# Side-chain swaps in a minibinder against cytochrome c'

The target is cytochrome c' from Rhodopseudomonas palustris.

Target sequence: QTDVIAQRKAILKQMGEATKPIAAMLKGEAKFDQAVVQKSLAAIADDSKKLPALFPADSKTGGDTAALPKIWEDKAKFDDLFAKLAAAATAAQGTIKDEASLKANIGGVLGNCKSCHDDFRAKKS

Starting binder sequence: GPALDKALERASYMVMYGSWMGGNIDEDAQTFLNALKNGKVEPDEETKRRLEEHFDSMLAKGSEKEREYIEEAKRRFMAFIEEAMQ

Predicted starting complex, target first:
Amino acid sequence: QTDVIAQRKAILKQMGEATKPIAAMLKGEAKFDQAVVQKSLAAIADDSKKLPALFPADSKTGGDTAALPKIWEDKAKFDDLFAKLAAAATAAQGTIKDEASLKANIGGVLGNCKSCHDDFRAKKS
Amino acid sequence: GPALDKALERASYMVMYGSWMGGNIDEDAQTFLNALKNGKVEPDEETKRRLEEHFDSMLAKGSEKEREYIEEAKRRFMAFIEEAMQ
């Protein structure tokens, strides 16, 4: 349990880190770089595919986890959110070619993160 | 001026990132005010007007998922700048 909780925390952190180069491009702090965007989207897609398996029923407790019990009460919805995120990230690799298409399309990828946090993550407040 | 333009674009990024990833709107609003202070920009009616224009642009371009977050951020940023204008 402790090992799997550490693994899902690490993957969630990795997904957050993958958005930072994209954020820099959106802000104008870095030039658009298609290879960096592709790497970030691939990482998001791959991590999203891995995450459902890292929430087995015997990991509800143990460690200091932000995960809410609702995940295991509605596991199908939780898993579906990550499937949608993986599909959106994969599709964005085909549609994001320049700064304009990045700005137009990246919200459809990252918007799923807030939905998951609202339903399945303890609020920090 | 250039300092105001930079602070406004940074604010737009902070809000859009928060709309996607979650964030702390009040901390972002304070960061915006600090950026104005560091650039020696006094918060005034023009600054407030420009900030509101940025939020309205974000709302016009944002998806339905982003809209609620951006509206709350608009309320909080406007409250912070109004207090700073006292």

All structures and binding outcomes described here are computed predictions, not measurements.

## Design 1

Against the starting binder, the methionine 21 to alanine variant loses slightly on predicted affinity. The swap shortens a loop side chain, but neither version docks reliably, so contacts cannot explain the loss. The starting binder remains the working design.

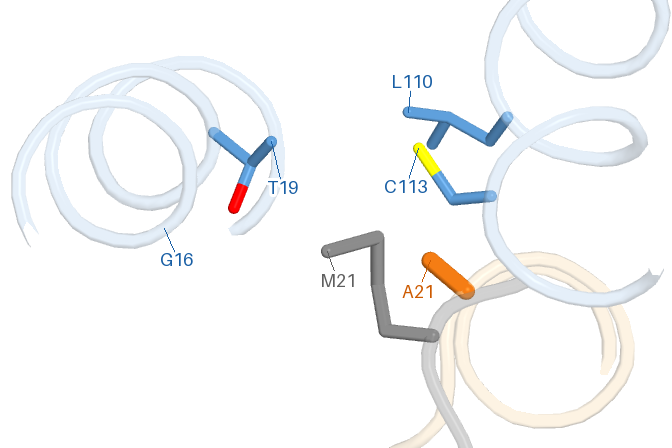
Methionine 21 to alanine, with the old side chain gray, the new one orange, and target Gly16, Thr19, Leu110 and Cys113 blue. Only one of the repeated predictions is pictured each time, with dashes for its possible hydrogen bonds; the text follows the consensus of the predictions, so the two can differ.

## Design 2

In the modelled complex, glycine 18 to glutamine is an affinity-reducing swap and is dropped. It adds a polar side chain to binder helix 1, but the binding geometry remains uncertain and the cause unclear.

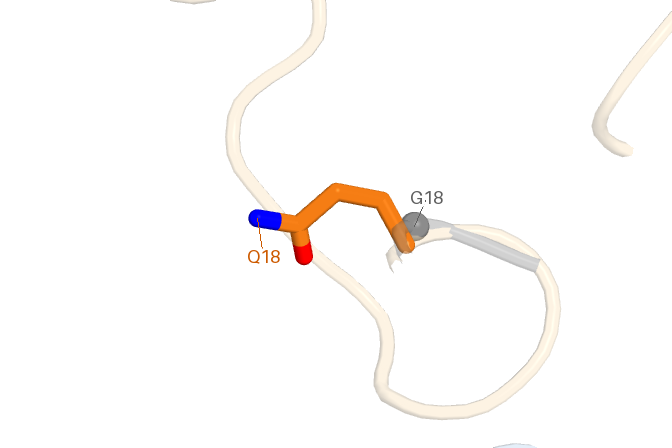
Glycine 18 to glutamine, with no target residue near enough to draw.

## Design 3

It would seem that tyrosine 69 to tryptophan leaves predicted affinity about where it was. The larger ring in binder helix 4 brings no dependable placement on the target and is not kept.

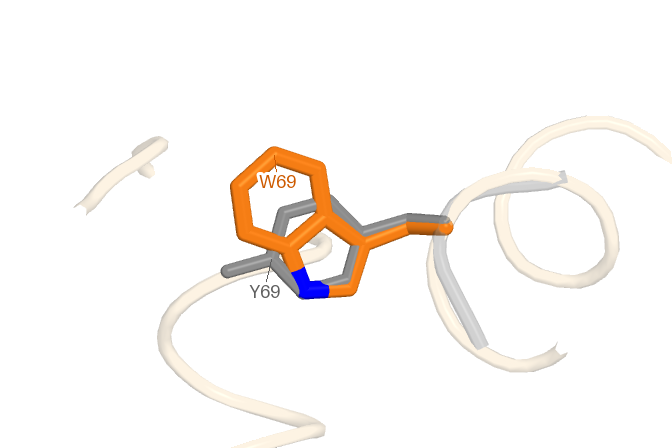
Tyrosine 69 to tryptophan, with the old binder overlaid on the new pose and no target residue nearby.

## Design 4

Relative to the working design, arginine 10 to glutamine with tryptophan 20 to leucine hardly alters the computed association. Binder helix 1 loses a positive charge and an aromatic ring, yet docking stays unresolved. Neither swap is retained.

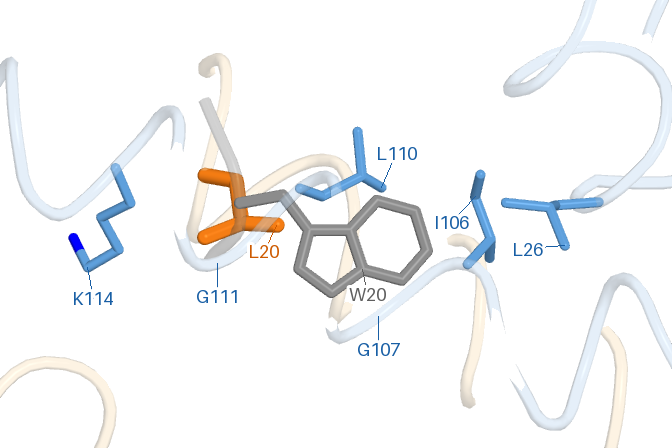
Tryptophan 20 to leucine, near target Leu26, Ile106, Leu110 and Lys114.

## Design 5

Against the working design, the tyrosine 17 to isoleucine variant wins on predicted affinity and is carried forward. The binder now takes a defined position, with Ile17 of helix 1 resting against target Ala23, Leu26 and Lys27. A compact, branched hydrocarbon probably fits this largely nonpolar patch better than a long ring bearing a hydroxyl.

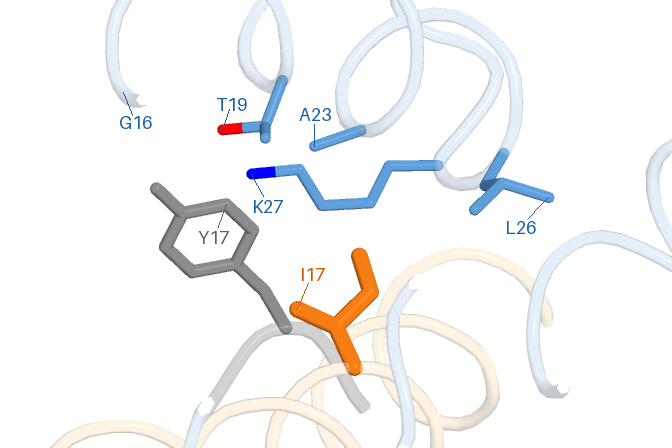
Tyrosine 17 to isoleucine, near target Ala23, Leu26 and Lys27.

## Design 6

In the modelled complex, tyrosine 13 to phenylalanine with tryptophan 20 to alanine is strongly affinity-enhancing. Both helix 1 swaps join the working design.

Binder Tyr13 lies against target Leu26, Lys27 and Lys103; Phe13, lacking the hydroxyl, keeps the Leu26 and Lys103 contacts. Binder Trp20 covers target Ile106, Gly107, Leu110 and Gly111, whereas Ala20 meets target Lys114 and hydrogen-bonds through its backbone to target His117. The binder shifts, bringing its Glu9, Arg10 and Met16 against target Lys103, Gly28 and Leu110, respectively. Removing the bulky indole may let the helix settle better, although this design cannot separate the two swaps.

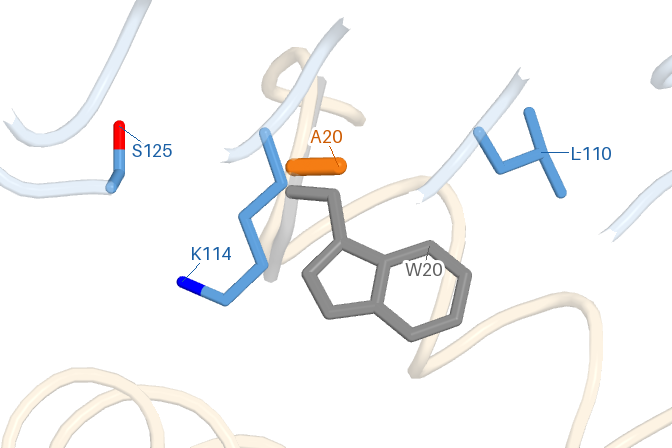
Tryptophan 20 to alanine, with the old binder overlaid on the new pose, near target Leu110, Lys114 and Ser125.

## Design 7

Serine 19 to leucine appears to leave predicted affinity higher, and the swap is kept. In binder helix 1, Ser19 only grazes target Lys114, while Leu19 packs against it, plausibly using the hydrocarbon stem of the lysine. Binder Glu66 also gains a salt bridge to that lysine, and binder Met21 loses contact with target His117.

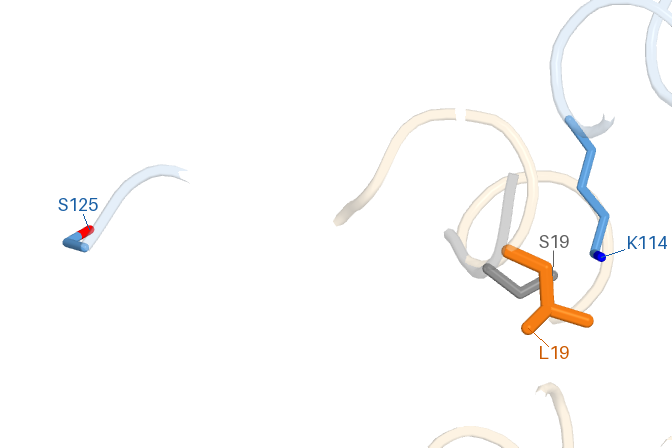
Serine 19 to leucine, near target Lys114 and Ser125.

## Design 8

Relative to the working design, glutamate 66 to tyrosine weakens the computed association and is discarded. This helix 4 position still touches target Lys114 but trades its salt bridge there for a hydrogen bond to target Asp118. Binder Lys65 gains a salt bridge to Asp118 and the binder's Leu19 backbone bonds to Lys114, while binder Thr31 loses its hydrogen bond to target Glu29. The lost charge pairing may outweigh the gains.

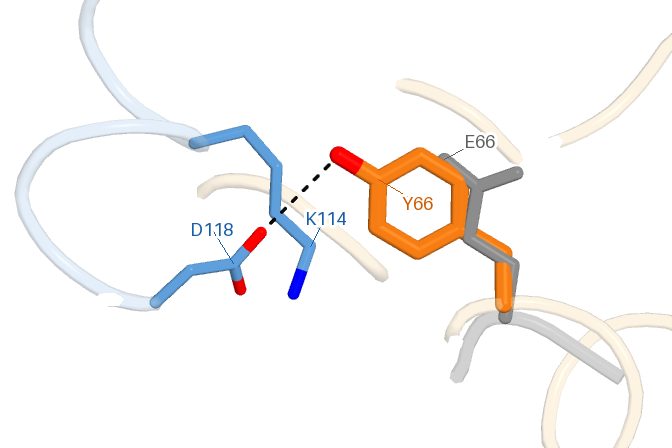
Glutamate 66 to tyrosine, near target Lys114 and Asp118.

## Design 9

Against the working design, lysine 6 to aspartate with glutamate 66 to aspartate wins slightly on predicted affinity. Both swaps are carried forward.

In binder helix 1, Lys6 has no persistent partner, whereas Asp6 forms a salt bridge with target Lys103. Binder Asp66 keeps the bridge to target Lys114 but no longer packs against it, and sits near the like-charged target Asp118. Binder Arg10 gains hydrogen bonds to the backbone of target Met25 and Leu26 and a salt bridge to target Glu99. Better charge matching may explain the small gain, but neither swap is tested alone.

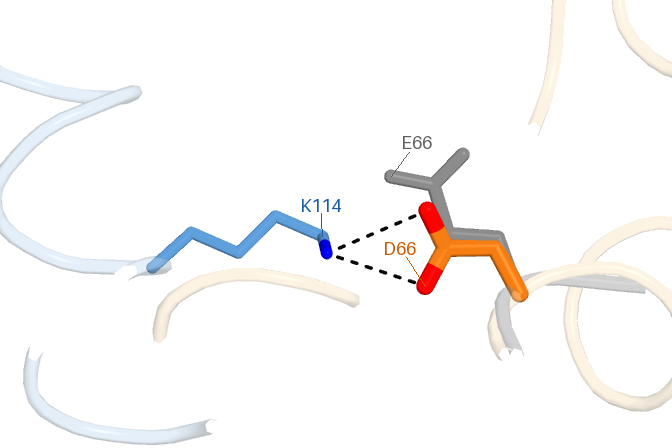
Glutamate 66 to aspartate, beside target Lys114.

## Design 10

In the modelled complex, alanine 20 to glutamate with aspartate 66 to glutamate is strongly affinity-reducing, and both are dropped. Binder Glu20 adds hydrogen bonds to target His117 and the Lys114 backbone, and binder Glu66 regains packing on Lys114. However, binder Glu9, Arg10 and Ile17 lose packing on target Lys103, Lys27 and Leu26, respectively. Because earlier working designs tolerate Glu66, crowding at position 20 is the likelier cause, though it is not isolated here.

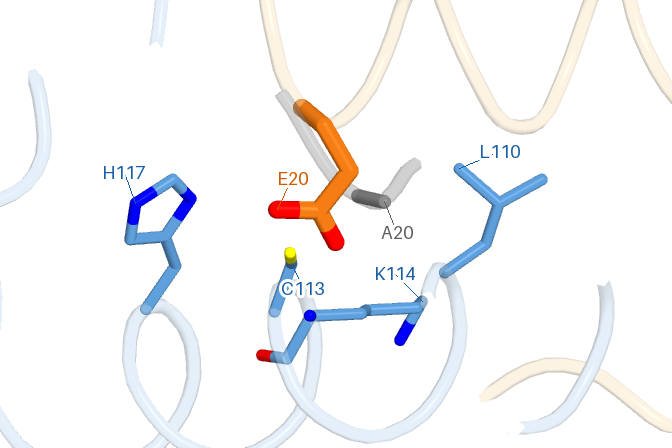
Alanine 20 to glutamate, near target Leu110, Cys113, Lys114 and His117.

## Design 11

It would seem that aspartate 28 to glutamate with aspartate 66 to tryptophan leaves predicted affinity far lower. Neither is kept. In binder helix 2, Glu28 preserves the salt bridge to target Lys27 but brings its charge near target Glu29. Binder Trp66 leans on target Lys114 without pairing with its charge, and binder Glu9, Ile17 and Leu19 lose packing contacts. Repulsion, the missing salt bridge and added bulk could all contribute.

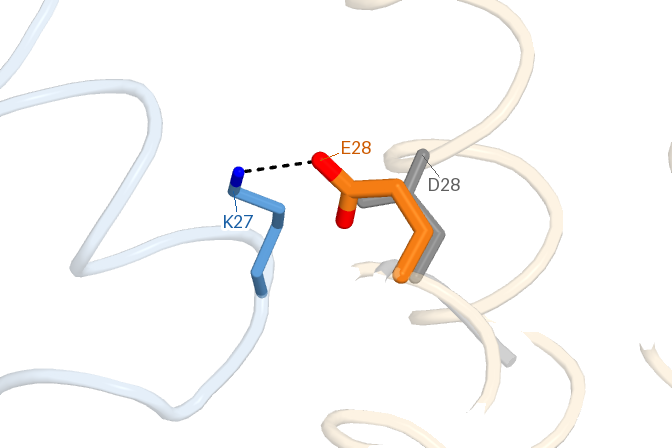
Aspartate 28 to glutamate, beside target Lys27.

## Design 12

Relative to the working design, lysine 65 to serine does not appreciably alter the computed association and is not adopted. It removes a salt bridge from binder helix 4 to target Asp118, suggesting that this pairing contributes little.

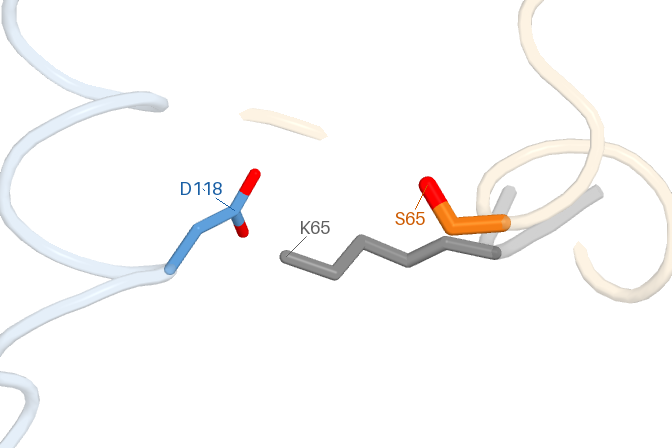
Lysine 65 to serine, beside target Asp118.

## Design 13

Against the working design, the glycine 1 to asparagine variant ties on predicted affinity and is set aside. Neither residue at the binder's tip holds a lasting target contact. Packing by binder Glu9 and Met16 and the salt bridge from binder Lys65 lapse without evident cost.

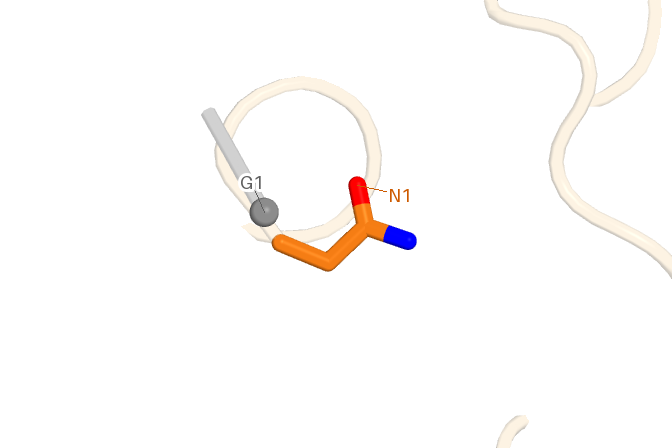
Glycine 1 to asparagine, with no target residue near enough to draw.

## Design 14

In the modelled complex, aspartate 28 to tryptophan sharply reduces affinity and is rejected. The salt bridge to target Lys27 gives way to a glancing contact. Binder Arg10 and Met14 also lose their packing on that lysine, and Arg10 leaves target Gly28. A short acid here probably both pairs with the lysine and leaves room for the packing around it.

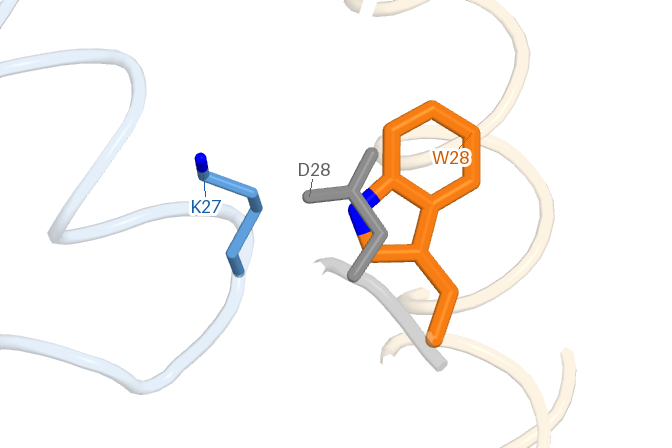
Aspartate 28 to tryptophan, beside target Lys27.

## Design 15

Alanine 20 to tryptophan appears to leave predicted affinity far lower, so alanine stays. Where binder Ala20 touches only target Lys114, Trp20 also reaches Thr19, Cys113 and His117, with hydrogen bonds to His117 and the Cys113 backbone. Yet binder Arg10 loses packing on target Lys27 and Gly28, and binder Ile17 leaves target Leu110. This single swap suggests that bulk at position 20 disturbs the seating of helix 1, however rich its local contacts.

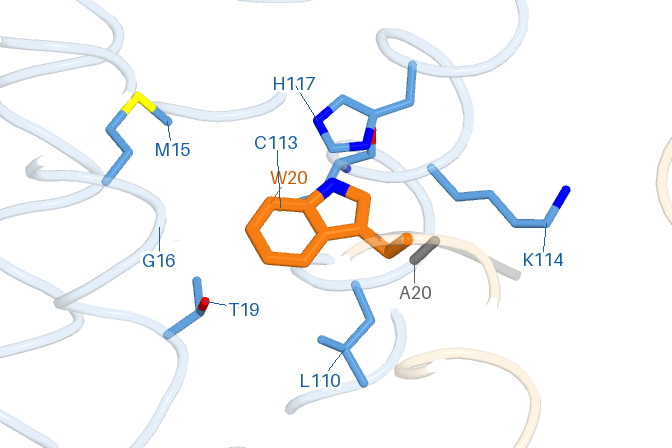
Alanine 20 to tryptophan, near target Thr19, Leu110, Cys113, Lys114 and His117.

## Design 16

Relative to the working design, leucine 19 to glutamine leaves the computed association essentially unchanged, and leucine is retained. Both side chains lie against target Lys114. Taken with the serine comparison in design 7, this suggests that reach matters more here than hydrophobicity.

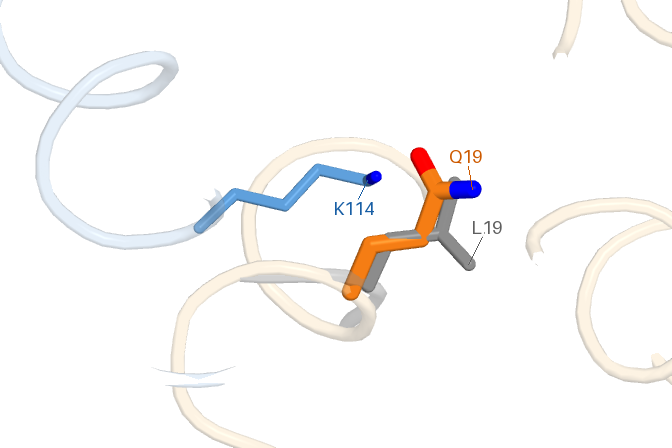
Leucine 19 to glutamine, beside target Lys114.

## Design 17

Against the working design, methionine 14 to aspartate with aspartate 28 to tyrosine loses heavily on predicted affinity, and both are discarded. Beforehand, binder Met14 in helix 1 packs against target Lys27 and binder Asp28 pairs with its charge; afterward, the binder has no reliable placement. Disruption around that lysine is a plausible cause, but each swap's share is unknown.

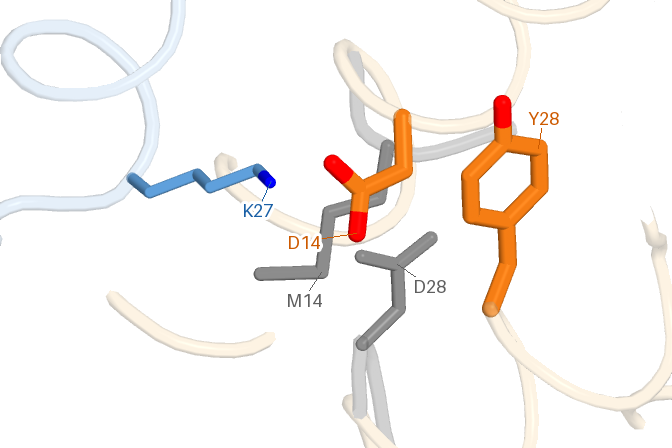
Methionine 14 to aspartate and aspartate 28 to tyrosine, beside target Lys27.

## What the predictions favor

Design 9 is the best overall, with predicted binding far stronger than that of the starting binder. It differs from the start by carrying Asp6, Phe13, Ile17, Leu19, Ala20 and Asp66.

Final binder sequence: GPALDDALERASFMVMIGLAMGGNIDEDAQTFLNALKNGKVEPDEETKRRLEEHFDSMLAKGSEKDREYIEEAKRRFMAFIEEAMQ

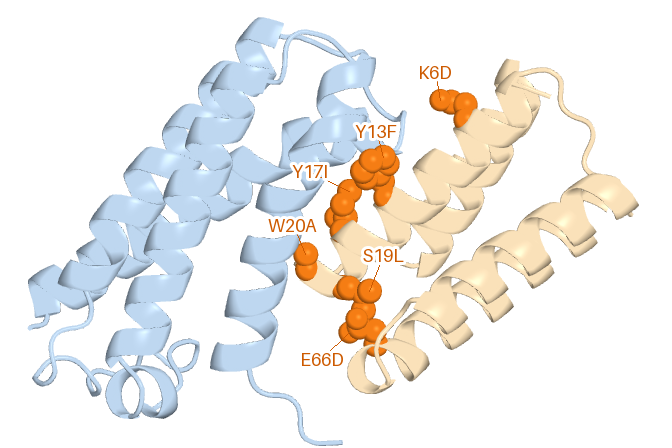
The final complex, with the target pale blue, the binder pale orange and side chains that differ from the start as orange spheres.

The predictions favor a nonpolar face on binder helix 1, where Phe13, Met14, Met16 and Ile17 together cover target Ala23, Leu26, Lys27, Lys103 and Leu110. On that helix they prefer a compact aliphatic residue at position 17, a small one at 20, and one at 19 long enough to reach target Lys114, whether leucine or glutamine.

Around this face, they favor acids opposite the target's lysines: binder Asp28 at Lys27, aspartate or glutamate at binder position 66 at Lys114 and, less certainly, binder Asp6 alongside Glu9 at Lys103. Binder Arg10 adds bonds to target Glu99 and the backbone of Met25 and Leu26, whereas the salt bridge from binder Lys65 appears dispensable.

The predictions disfavor tyrosine at binder position 17, bulk at 20, and aromatic rings in place of the acids at 28 and 66. They also caution against side chains that gain local contacts at the expense of packing along the rest of helix 1.